A nanobody against the KH-like domain of Der

The starting design is a nanobody that lies across the strands of the KH-like domain of the GTPase Der from Thermodesulfovibrio yellowstonii, with CDR2 reaching a helix. All structures and binding outcomes here are predictions, with no measurements behind them.

Target sequence: KRVSTSELNRLFSEKLKDVIMSSHGKELKFYYITQVNVAPPTFVVFVNDQSAVKQHHIKFIEKLLRETFHFKFSPINIKIKQRK

Starting nanobody: QVQLQESGGGLVQAGGSLRLSCAASGTTATILMMGWYRQAPGKEREFVAAIARDGYPMYADSVKGRFTISRDNAKNTVYLQMNSLKPEDTAVYYCAVDTYDVRTDELDDYWGQGTQVTVSS

Predicted structure:
Amino acid sequence: KRVSTSELNRLFSEKLKDVIMSSHGKELKFYYITQVNVAPPTFVVFVNDQSAVKQHHIKFIEKLLRETFHFKFSPINIKIKQRK
Amino acid sequence: QVQLQESGGGLVQAGGSLRLSCAASGTTATILMMGWYRQAPGKEREFVAAIARDGYPMYADSVKGRFTISRDNAKNTVYLQMNSLKPEDTAVYYCAVDTYDVRTDELDDYWGQGTQVTVSS
């Protein structure tokens, strides 16, 4: 199953806009998300600071993708890429 | 290895326009995002614009409405049309390209050498 970059980023702006977390006084920003593989479904999330990404951020994104796009019971692979 | 060929920088008056180009070659990996970052003297590098393989564009707030990003997937080339330029747009602009190799599950990024954009008042 493939989800367009447009759909993914619309979801992110609606659901993650208010989940910006401080990490040691720095704001964690999610720039965008795109799907890079379908077997298994693999997503790359681009952020400002990879070291600020915690496990609960990844779990939140995973849950959001499973619920929104019906990936229940599928392994989902989420990769974090930093853009400085 | 990925090779990036940048062009289009220069000196312009405020209110003017420039068009940047960056062509990527030398890879069989999927080219995901192509885009531009910039760095002014004494400042950290900042995001300007990026465009996904399917044509979805993203812009920093400071350039929305003035800059337009596009890409030609047949040529693996990204373009940044910069209109209504301001002195604060003065910076070295770096092309950035992300790749994903589905065979190895590896993400990589590649950066151009940078091109100077100078906007005089």

Numbering is sequential along each chain, not by an antibody scheme. In CDR1, L32 rests on target V36, and M33 on target Y32 and F46. In CDR2, A52, D54 and Y56 meet the target helix at T5, S6 and N9, while M58 touches target Y32. In CDR3, Y100 and L107 cover target V36 and V44, and D98, D105 and D109 pair with target R83, K79 and K81, respectively. Each variant is made from the best design so far, the baseline, and compared with it.

The first variant, M33L+M58F, replaces both methionines lying against target Y32. The modelled interaction gets stronger, and this becomes the baseline. L33 keeps its predecessor's partners, while F58 spans target Y32, T5 and N9, taking over N9 from binder Y56. A ring bridging strand and helix plausibly helps, although neither substitution is tested alone.

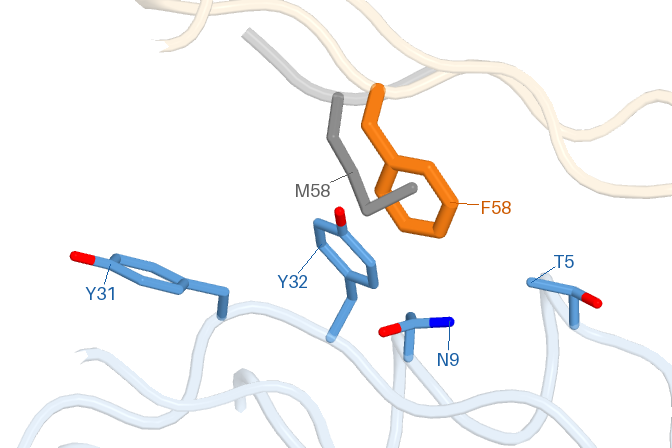
M58F beside target T5, N9, Y31 and Y32, with the old side chain gray, the new one orange and target residues blue. The close-ups each come from a single predicted structure, whose polar contacts are dashed; some don't hold up in repeat predictions, and the text doesn't count them.

L33M+Y56S+F58M restores both methionines and shrinks the tyrosine resting on target T5 and S6. Predicted binding weakens. S56 gains a hydrogen bond to the target S6 backbone, but M58 does not reach the helix, and the new bond apparently cannot make up for the lost rings.

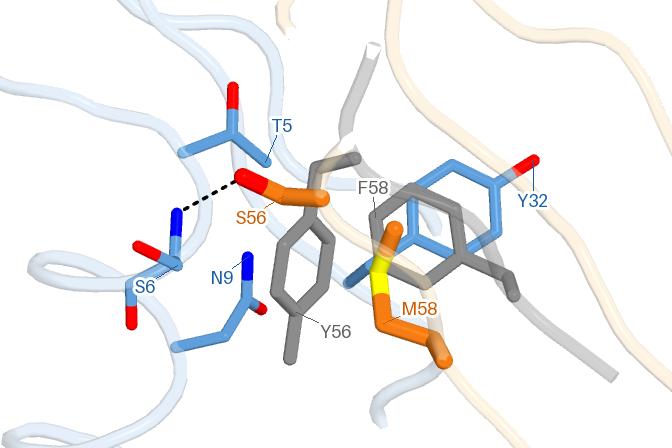
F58M and Y56S with target T5, S6, N9 and Y32.

L33R+D105G alters the leucine against target Y32 and F46 and the aspartate holding target K79. The modelled interaction is far weaker, and no reliable arrangement emerges. Either a charge on the aromatic patch or the loss of a salt bridge could be responsible.

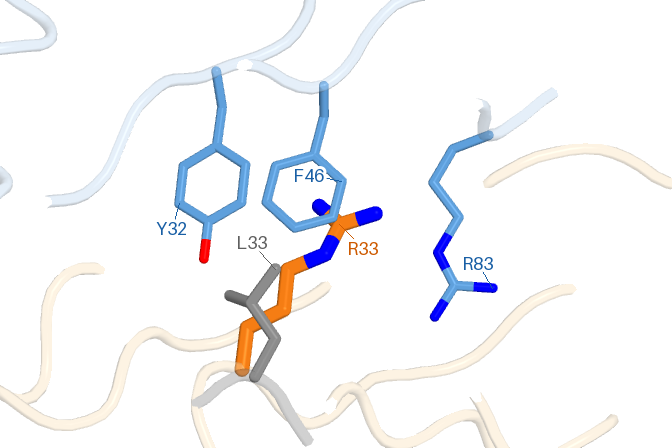
L33R with target Y32, F46 and R83.

D54Q replaces the aspartate that hydrogen-bonds to the side chain and backbone of target T5. Computed strength is about the same, so the baseline stays. Q54 leans on T5 and bonds to target Y32 instead, while binder F58 leaves the helix, seemingly an even trade.

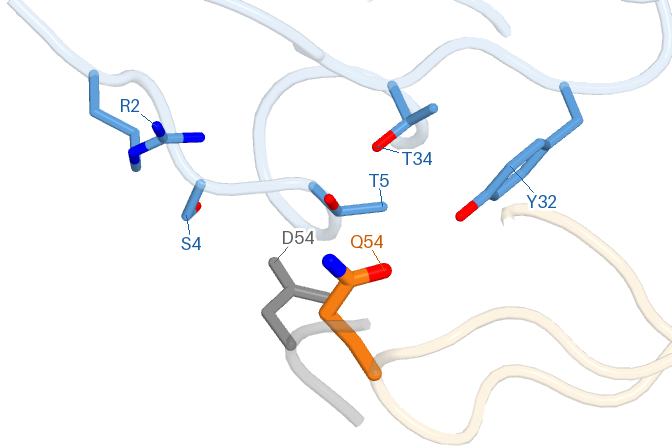
D54Q with target R2, S4, T5, Y32 and T34.

D54Y+V102Y changes that same aspartate and a valine that only grazes target N37. The result is a weaker modelled interaction. The placement is too uncertain to show whether either bulky ring crowds the target.

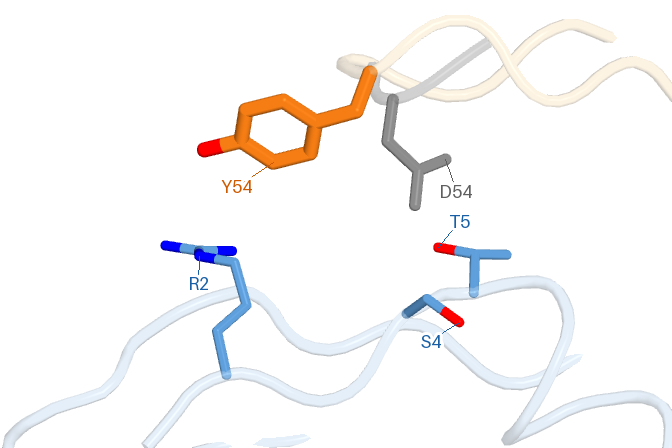
D54Y with target R2, S4 and T5.

In L32E+A52Y, the leucine on target V36 becomes acidic and the alanine on target T5 becomes aromatic. Predicted binding falls sharply, leaving no dependable structure. Glutamate probably suits a valine neighbor poorly, and tyrosine may not fit where alanine does.

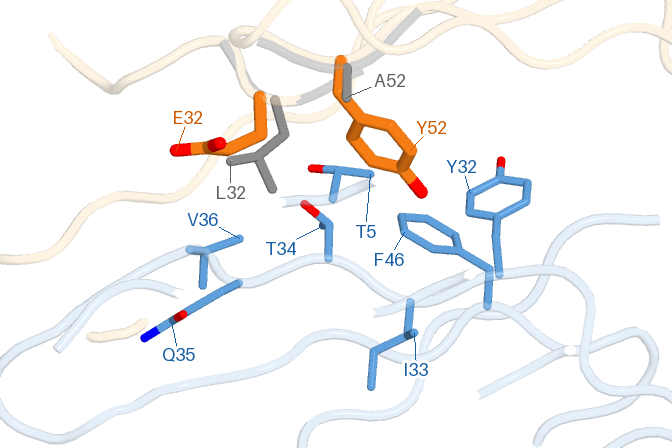
A52Y and L32E with target residues including T5, Y32, V36 and F46.

Y56L+Y100F exchanges the tyrosine on target T5 and S6 and the one on target V36 and K79. The modelled interaction holds level, and the variant is set aside. The nanobody shifts: L56 moves to target Y32, D54 loses its bonds to target T5, and F100 keeps its partners. New contacts from binder L32 to target V44 and F46 may offset the losses at the helix.

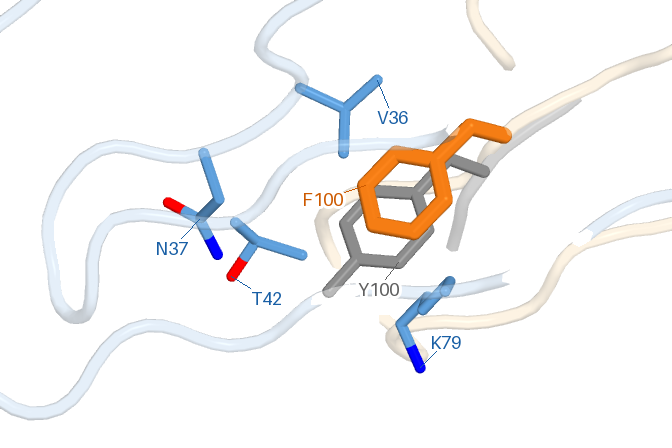
Y100F with target V36, N37, T42 and K79.

D54H+D98E replaces the aspartate bonded to target T5 and lengthens the one touching target F46 and R83. Binding is predicted to be weaker. H54 bonds to target Y32, E98 pairs with target K81, and the nanobody moves, separating L33 from target Y32, and A52 and Y56 from target T5. That lost packing may outweigh the gains.

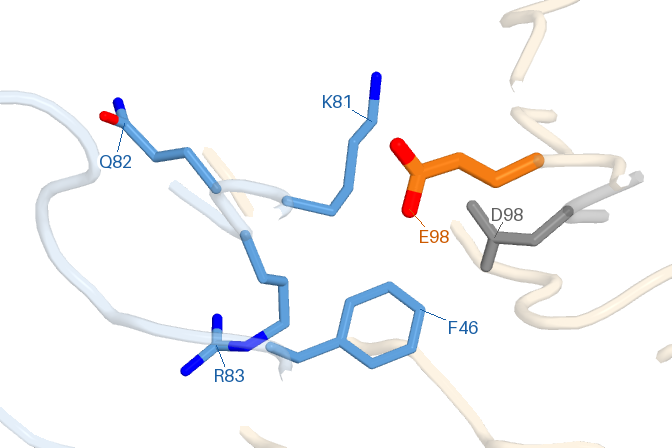
D98E with target F46, K81, Q82 and R83.

L32D+D54Y+F58L changes the contact with target V36, the hydrogen bonds to target T5 and the ring between helix and strand. The modelled interaction weakens greatly. Without a trustworthy pose the cause is unresolved, though a carboxylate beside V36 is again a suspect.

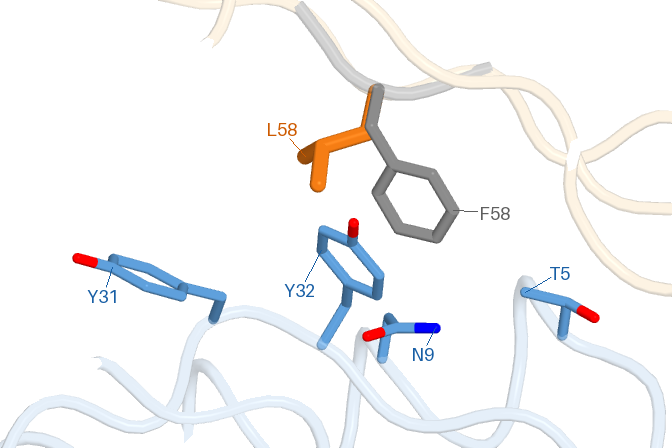
F58L, laid onto the earlier design's pose, with target T5, N9, Y31 and Y32.

D54N+Y100W neutralizes the partner of target T5 and enlarges the ring on target V36 and K79. Computed binding declines. W100 additionally reaches target N37, but N54 lacks the backbone bond to T5, and binder A52 and F58 also leave that threonine. The wider ring perhaps compensates too little for a looser hold on the helix.

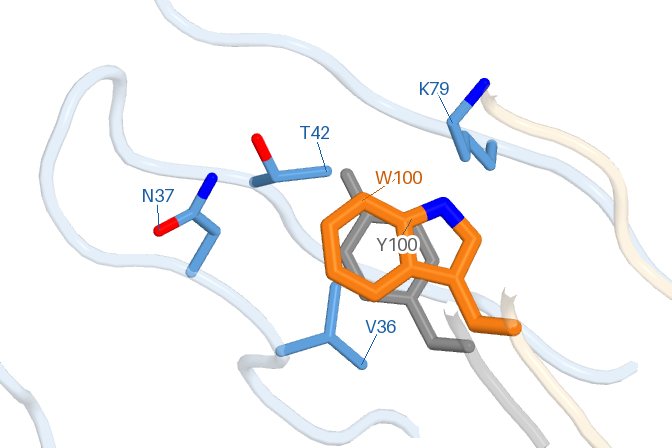
Y100W with target V36, N37, T42 and K79.

Y100F alone removes the hydroxyl from the ring against target V36 and K79. The modelled interaction is essentially unchanged, and the baseline keeps tyrosine. The same contacts persist, suggesting that the ring does the work and the hydroxyl adds little.

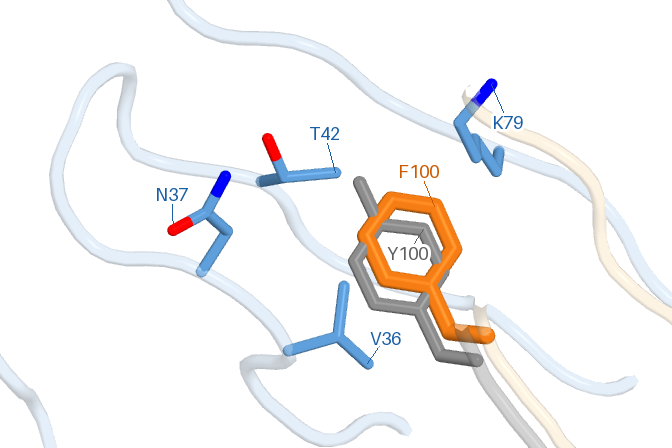
Y100F beside target V36, N37, T42 and K79.

L33M+Y56F+D108R changes the leucine on target Y32 and F46, the tyrosine on target T5 and S6, and an aspartate at the fringe of target K81. The modelled interaction strengthens, and all three substitutions are carried forward. Each new residue has the same neighbors as the old, so the contacts do not explain the gain.

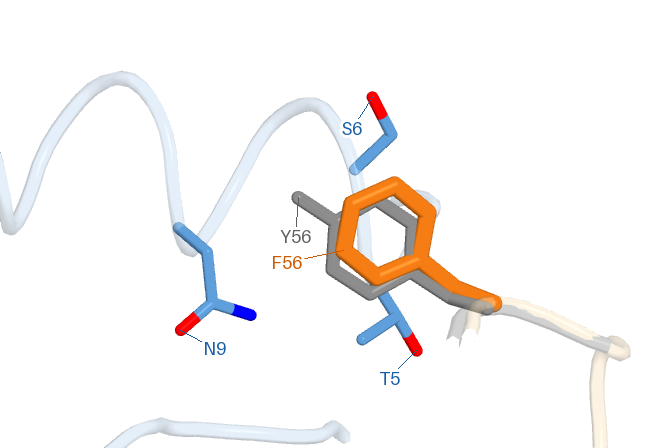
Y56F with target T5, S6 and N9.

L32K+F58L+Y100R puts positive charges at both positions touching target V36 and replaces the ring on target T5, N9 and Y32. Predicted binding is much weaker, with no settled placement. The charges probably suit the nonpolar surface badly, and R100 may also repel target K79.

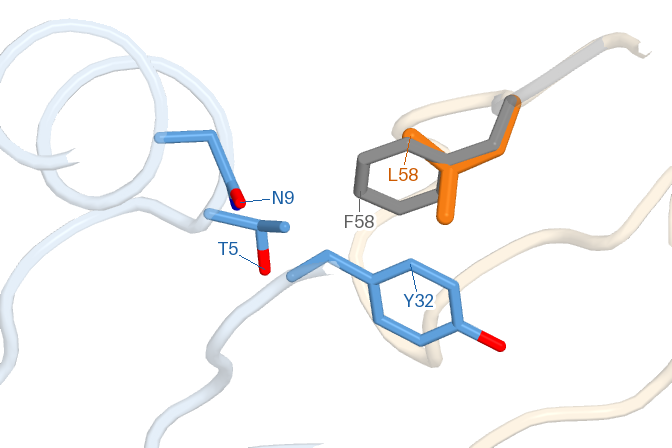
F58L, laid onto the earlier design's pose, with target T5, N9 and Y32.

F58I+D105I puts isoleucine in place of that bridging ring and of the aspartate paired with target K79. A large drop in modelled strength follows, and the geometry cannot be trusted. Isoleucine offers neither a flat face nor a negative charge, and either loss could matter.

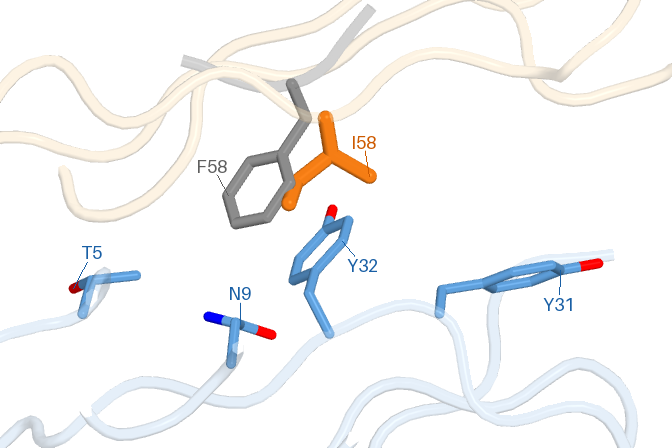
F58I with target T5, N9, Y31 and Y32.

L32Y enlarges the binder leucine whose partner is target V36. The modelled interaction becomes far stronger, making this the baseline. The binder's new Y32 covers target T34, V36, V44 and F46. Binder M33 gains target T34, and framework Y37 and F47 reach target K84 and R83, although D98 loses target F46 and R83. The gain belongs to this one substitution, most likely because the ring covers strand surface that leucine leaves open.

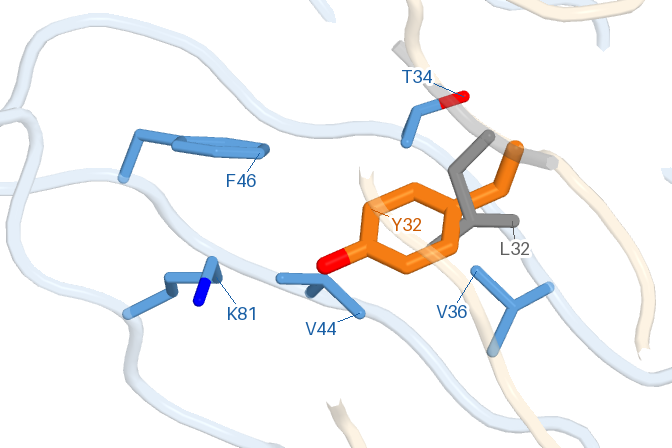
Binder L32Y with target T34, V36, V44, F46 and K81.

M33L+F56I+F58K replaces the methionine on target Y32, T34 and F46 and both rings along the target helix. The interaction weakens in the model, so the baseline stands. L33 loses target T34, I56 loses target S6, and K58 keeps only target Y32. Polar bonds to target R83 return, but apparently do not repay the thinner packing and a lost salt bridge to target K84.

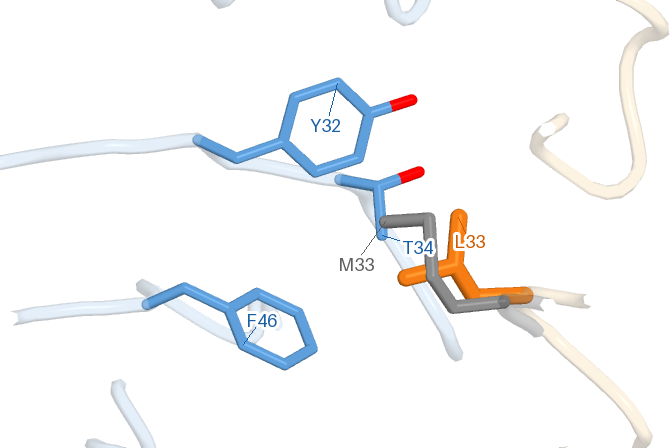
M33L with target Y32, T34 and F46.

The best design is therefore the start with L32Y+Y56F+M58F+D108R, position 33 having returned to methionine. Its interface is confidently modelled, and its predicted binding is far stronger than the start's.

Final nanobody: QVQLQESGGGLVQAGGSLRLSCAASGTTATIYMMGWYRQAPGKEREFVAAIARDGFPFYADSVKGRFTISRDNAKNTVYLQMNSLKPEDTAVYYCAVDTYDVRTDELRDYWGQGTQVTVSS

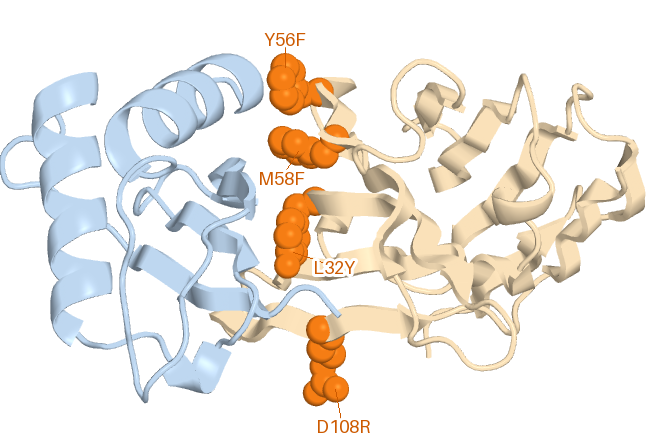
The final complex, with the target pale blue, the binder pale orange and side chains that differ from the start as orange spheres.

Against this target, the predictions favor aromatic packing bordered by acidic residues. The clearest preference is for tyrosine at binder position 32, over target T34, V36, V44 and F46. Phenylalanine at 58 links the target's helix to its Y32, and every variant replacing it fares worse, though always with other substitutions. Methionine or leucine serves at 33, and tyrosine or phenylalanine at 56 and 100. Position 54 accepts aspartate or glutamine near target T5. In the best design, binder D98, D105 and D109 meet target K79, K81 and K84. The predictions disfavor charge at binder positions 32 and 33, loss of D105, and large rings at 52 or 54, although each of these cautions rests on combined substitutions.